# Mutational analysis of a minibinder against a CRM domain-containing protein

The target was a CRM domain-containing protein from a Candidatus Pacearchaeota archaeon.

Target sequence: MTVQSEVKFQLGKNLVTPGAIKAIDNSLKTHKRVRISVLKAATRDRTELKKIAEEIKSKTEKKTEYRILGYTIILIKQ

Starting binder: MSLFEYFYLVALYLSEGRFEASMEALQEAYIAAEENEEEKEKMQKFVDEYNEAFGKYEEQGNAEKLLEVFYYLYYKYFN

All structures and outcomes described here were computed, and no affinity was measured.

## Step 1. L26V and E58A

In this model, L26V with E58A appeared to leave the binder no better or worse at binding the target. L26, in helix 2, had rested against target L69, and E58, in helix 3, had grazed target Y71. Neither shorter side chain kept a steady contact, suggesting that both contacts were dispensable. The starting design remained the running best.

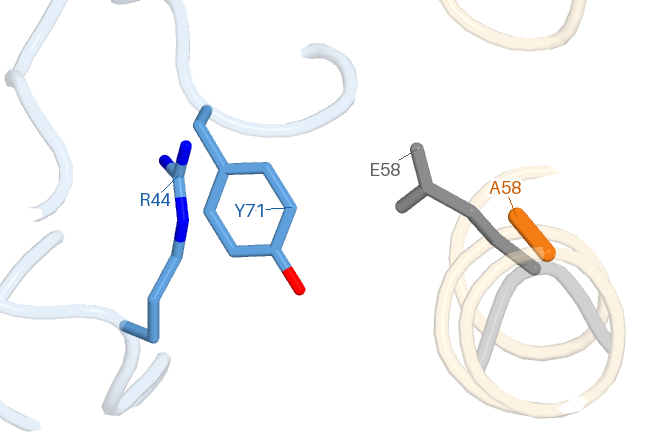
E58A near target R44 and Y71, with the old side chain in gray, the new one in orange and target residues in blue. These views use one predicted model apiece and draw its polar contacts as dashes; the discussion ignores those that don't recur across predictions.

## Step 2. D48E and E58I

Here D48E and E58I were examined. Predicted binding was diminished, and the pair was dropped. D48, in helix 3, had formed a salt bridge with target R67. Glutamate keeps the charge but reaches farther, which may have disturbed that pairing. However, the variant could not be placed reliably on the target, and E58I may have contributed.

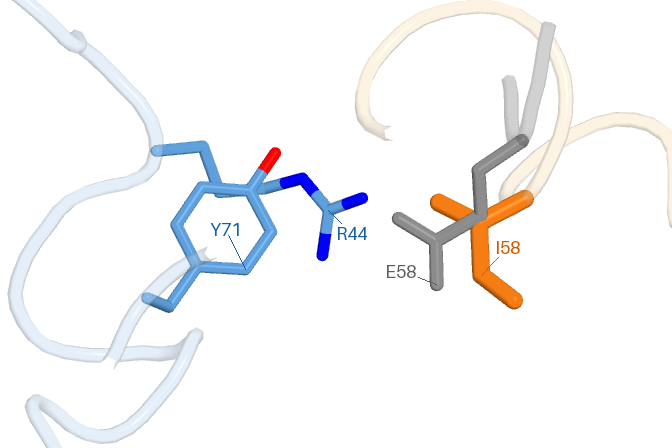
E58I with target R44 and Y71.

## Step 3. E34L and V47F

Benchmarked against the running best, the E34L/V47F variant ranked higher for predicted binding and replaced it. In helix 2, L34 kept the glutamate's contact with target I76, plausibly offering a better hydrophobic match. In helix 3, F47 touched target L69 but lost valine's contact with target R67. Binder K40 also gained a salt bridge to target E65. Neither mutation could be credited alone.

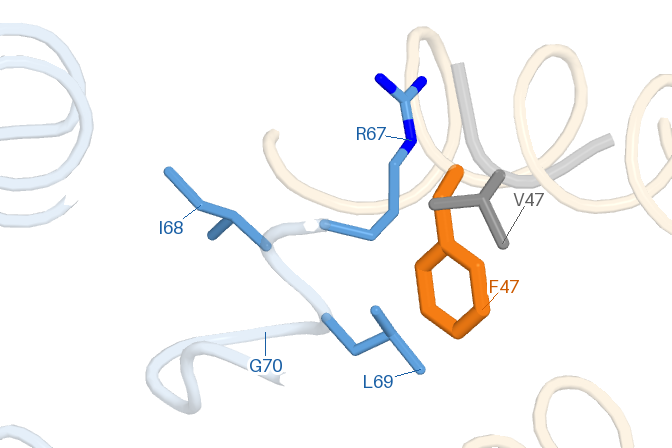
V47F with target R67, I68, L69 and G70.

## Step 4. K40E and N51D

In this model, K40E with N51D appeared to make binding worse, and both were discarded. No dependable pose emerged. K40E reversed the charge facing target E65. N51, in helix 3, had hydrogen-bonded to the backbone of target I68 and G70, and aspartate lacks its amide donor. Either change could have been costly.

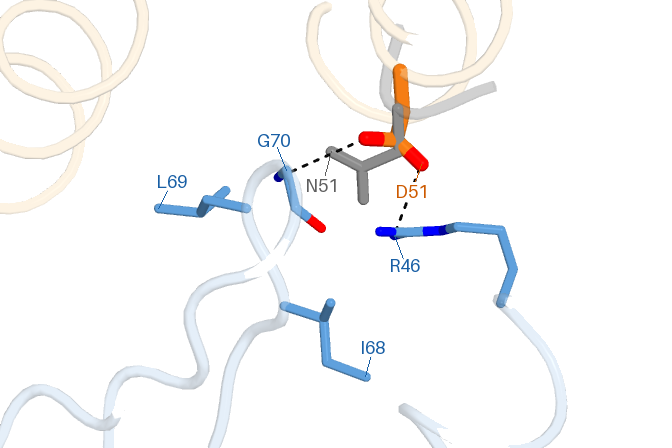
N51D with target R46, I68, L69 and G70.

## Step 5. L26Y and E52D

Here L26Y and E52D were examined. Modelled binding was diminished, so the running best stood. L26 no longer had a steady target contact, and E52, in helix 3, only brushed target R46. These contacts did not explain the loss, and the variant's placement was uncertain, although a bulky tyrosine may have crowded the interface.

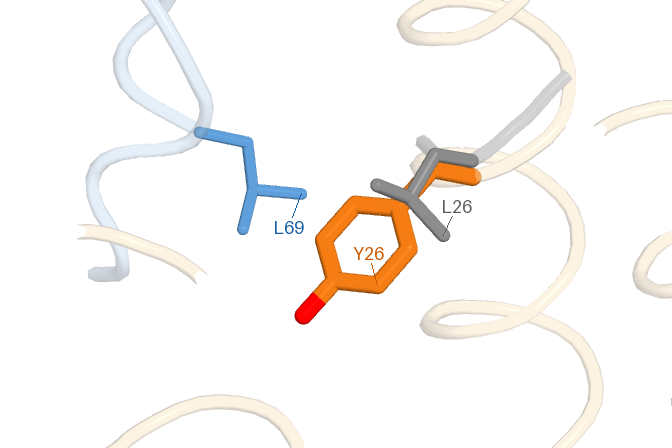
L26Y with target L69.

## Step 6. K45R and N51K

Benchmarked against the running best, the K45R/N51K variant ranked far lower for predicted binding and was rejected. Its pose was unresolved. K45R conserved the charge of a helix 3 residue that scarcely reached target R67. N51K seemed the likelier cause, since it replaced a compact backbone-binding amide with a long, positive side chain near target R46.

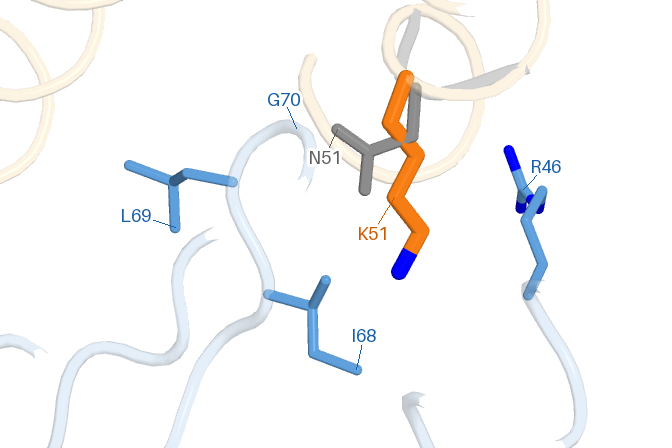
N51K, superimposed on the earlier design's pose, with target R46, I68, L69 and G70.

## Step 7. E28D and I31T

In this model, E28D with I31T appeared to leave binding about the same, and neither was retained. Both lay in helix 2. D28 kept the salt bridge to target R35 while shedding the glutamate's close approach to the like-charged target E6. T31 touched target R33 as isoleucine had. Both may have been neutral, or their effects may have cancelled.

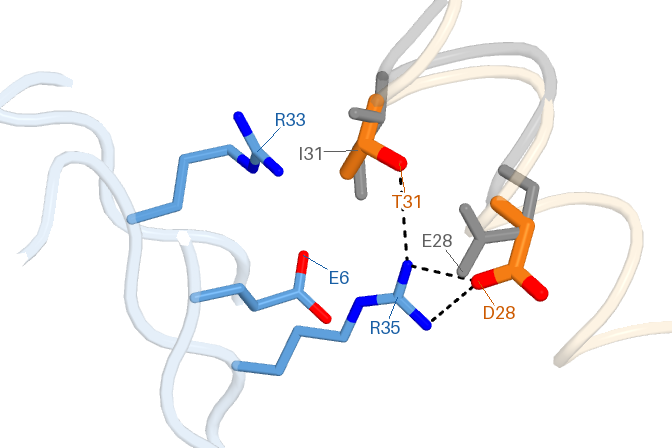
I31T and E28D with target E6, R33 and R35.

## Step 8. M23A and Y30P

Here M23A and Y30P were examined. Predicted binding was greatly diminished, and the variant was set aside without a credible pose. M23 had covered target L69 and G70, and Y30 had lain against target R67 and L69. Both mutations removed large side chains from this patch, and proline probably also distorted helix 2.

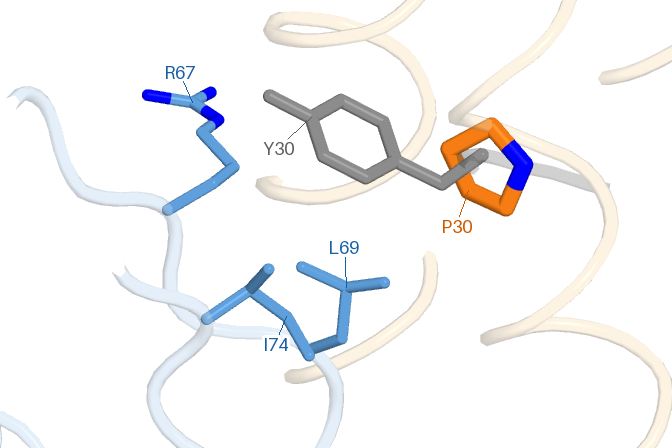
Y30P, superimposed on the earlier design's pose, with target R67, L69 and I74.

## Step 9. Q27W and I31Y

Benchmarked against the running best, the Q27W/I31Y variant ranked far lower for predicted binding and was not kept. Q27, in helix 2, had hydrogen-bonded to target R35, T72 and the L69 backbone, a network that tryptophan was unlikely to reproduce. I31Y added further bulk beside target R33. With no trustworthy pose, their effects could not be separated.

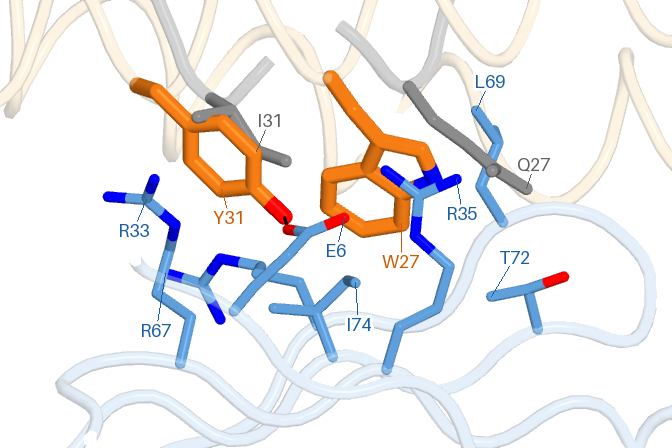
Q27W and I31Y with target R33, R35, L69, T72 and neighbouring residues.

## Step 10. K40R and F54G

In this model, K40R with F54G appeared to make binding much worse, and the pair was abandoned. The variant found no well-defined placement. Arginine preserved the charge that had paired with target E65, so F54G was the more plausible cause: it removed a ring lying against target Y71 and put a flexible glycine into helix 3.

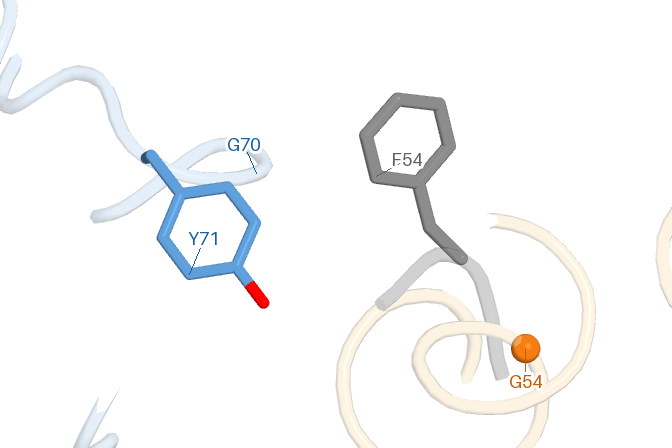
F54G, superimposed on the earlier design's pose, with target G70 and Y71.

## Step 11. L34M and G55D

Here L34M and G55D were examined. Computed binding was diminished, and neither was carried forward. M34 touched target R33 as well as I76. In helix 3, where glycine had hardly reached target Y71, D55 lay against that residue, hydrogen-bonded to it and formed a salt bridge with target R46. The bridge from binder K40 to target E65 disappeared, but the contacts otherwise offered little explanation for the decline.

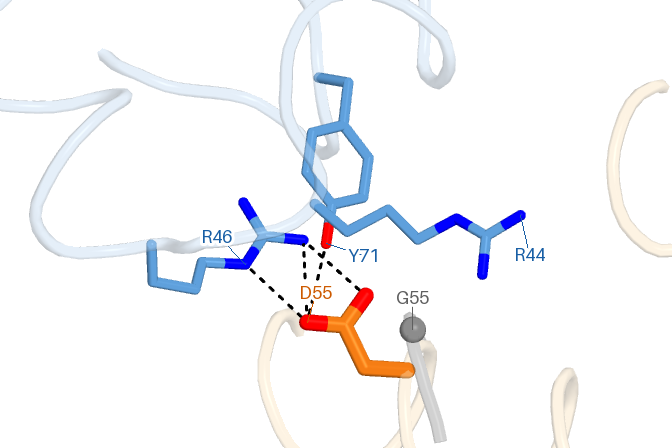
G55D with target R44, R46 and Y71.

## Step 12. L34Q and N51Y

Benchmarked against the running best, the L34Q/N51Y variant ranked far lower for predicted binding and was discarded. It could not be docked with confidence. Glutamine put a polar group beside target I76, while tyrosine was probably too large to take over the hydrogen bonds from N51 to the backbone of target I68 and G70.

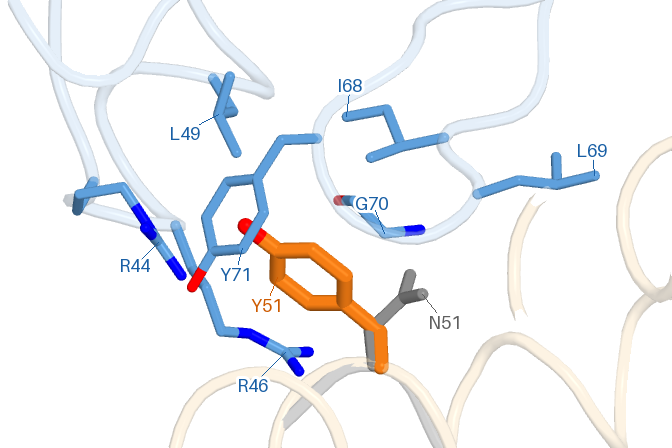
N51Y, superimposed on the earlier design's pose, with target R46, I68, G70, Y71 and neighbouring residues.

## Step 13. I31V and F47M

In this model, I31V with F47M appeared to leave the binder worse at binding the target, so the running best was unchanged. I31 had contacted target R33, and F47 target L69. Both replacements were hydrophobic, and without a reliable pose the cause remained unclear. Size alone seemed insufficient at position 31, where threonine had been tolerated.

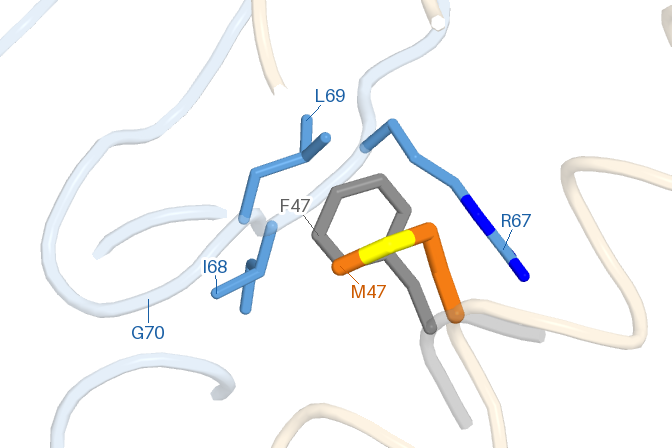
F47M with target R67, I68, L69 and G70.

## Step 14. E28D and Q44A

Here E28D and Q44A were examined. Predicted binding was enhanced, and both entered the running best. D28 again kept the bridge to target R35 without approaching target E6, which may have relieved repulsion. In helix 3, A44 still touched target R67, although a backbone hydrogen bond to it was lost. Since E28D had brought no gain alongside I31T, its own share was uncertain.

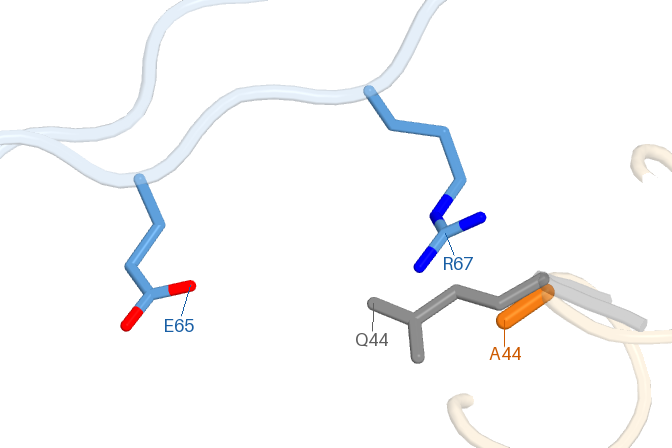
Q44A with target E65 and R67.

## Step 15. S15K and F47V

Benchmarked against the running best, the S15K/F47V variant ranked higher for predicted binding and was adopted. Position 15, in helix 1, made no steady target contact as either residue. The restored V47 touched both target R67 and L69, whereas phenylalanine had reached only L69. This hinted that valine fitted better and that the gain in step 3 came from E34L, although an indirect effect of K15 remained possible.

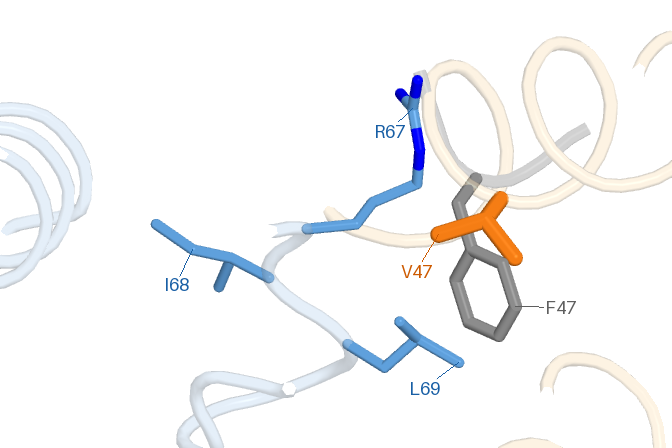
F47V with target R67, I68 and L69.

## Step 16. I31P and E59W

In this model, I31P with E59W appeared to make binding much worse, and neither was kept. P31 still touched target R33, while W59, in helix 3, lost the glutamate's faint contact with target R44. Binder L26 regained target L69, but Q27 lost its hydrogen bond to target R35 and F54 its contact with target Y71. Proline may have bent helix 2 and shifted the wider interface.

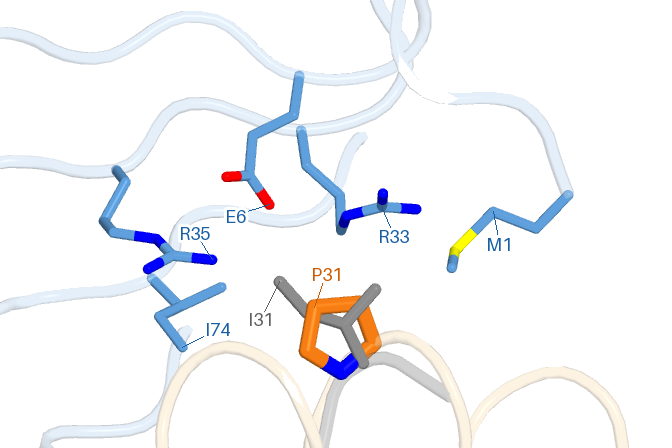
I31P with target E6, R33, R35 and neighbouring residues.

## Step 17. F54W and G55D

Here F54W and G55D were examined. Modelled binding was enhanced, and the variant became the running best. F54 had lain against target G70 and Y71, whereas W54 only skimmed target R46 and G70. D55 nestled against target R46 and Y71, forming a salt bridge and a hydrogen bond, respectively. These bonds offered a plausible explanation, but they had also formed in the poorer variant of step 11, so any benefit seemed to depend on the surrounding mutations.

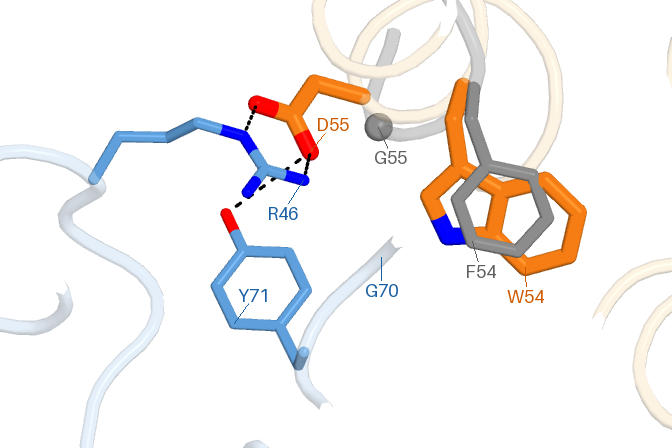
F54W and G55D with target R46, G70 and Y71.

## Step 18. E58V and N62D

Benchmarked against the running best, the E58V/N62D variant ranked about equally for predicted binding and was not adopted. V58 exchanged a salt bridge with target K40 for contact with target Y71, which binder W54 now also touched. Binder E59 lost a bridge to target R44, and loop position 62 stayed out of steady contact. The added packing may have offset the lost charge pairs.

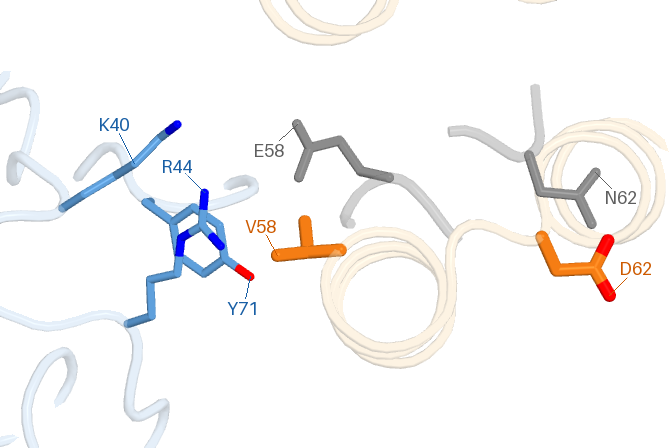
E58V and N62D with target K40, R44 and Y71.

## Step 19. L34E and N51D

In this model, L34E with N51D appeared to make binding much worse, and both were rejected. E34 touched target R33 and I76, returning a charge to a hydrophobic contact. D51 bridged to target R46 but lost the hydrogen bonds to the backbone of target I68 and G70. Binder E35 gained a bridge to target R33, while D55 lost its hydrogen bond to target Y71 and E59 its bridge to target R44. The new charge pairs apparently could not compensate.

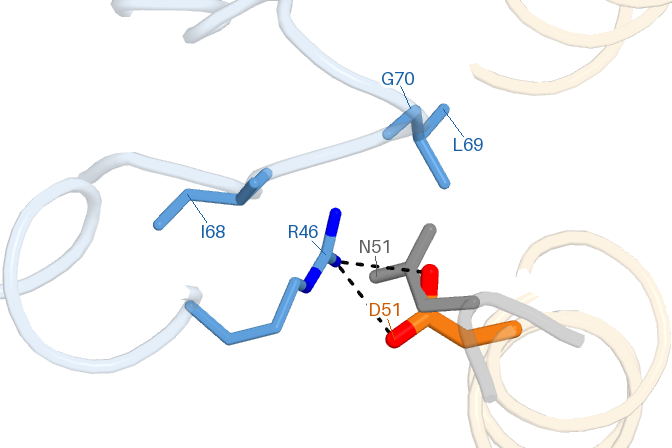
N51D with target R46, I68, L69 and G70.

## The final design and the preferences of the target

The best design overall came from step 17 and carried S15K, E28D, E34L, Q44A, F54W and G55D. Its interface was modelled with confidence, and its predicted binding far exceeded that of the starting design.

Final binder: MSLFEYFYLVALYLKEGRFEASMEALQDAYIAALENEEEKEKMAKFVDEYNEAWDKYEEQGNAEKLLEVFYYLYYKYFN

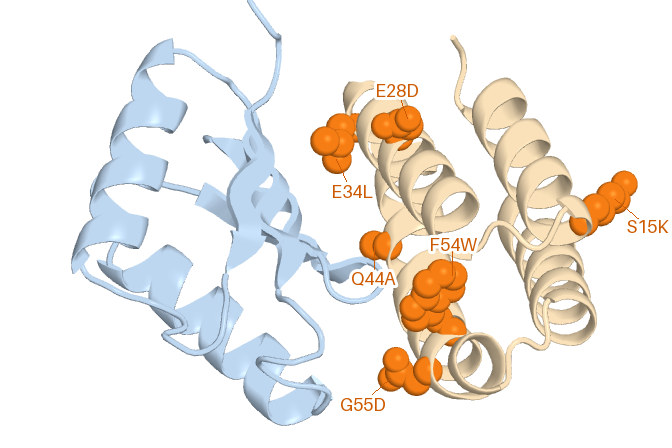
The final complex, with the target in pale blue, the binder in pale orange and side chains that differ from the start as orange spheres.

Because mutations were always paired, preferences at single positions remained inferences. The predictions favored hydrophobic cover for the target's strands, with binder M23, Y30 and V47 around target L69, binder I31 against target R33, and binder L34 against target I76. They also favored amides at binder Q27, bonding to target R35, T72 and the L69 backbone, and at binder N51, bonding to the backbone of target I68 and G70. Every variant that replaced either amide fared worse.

Around this core, the predictions favored short acidic side chains, with binder D28, D48 and D55 facing target R35, R67 and R46, respectively, and an aromatic residue at binder position 54. The outer bridges from binder E58 and E59 to target K40 and R44 seemed more exchangeable. The predictions argued against proline in helix 2, glycine at position 54, bulky replacements at positions 26, 27 and 51, polar residues at position 34, and trading the backbone hydrogen bonds of N51 for another salt bridge.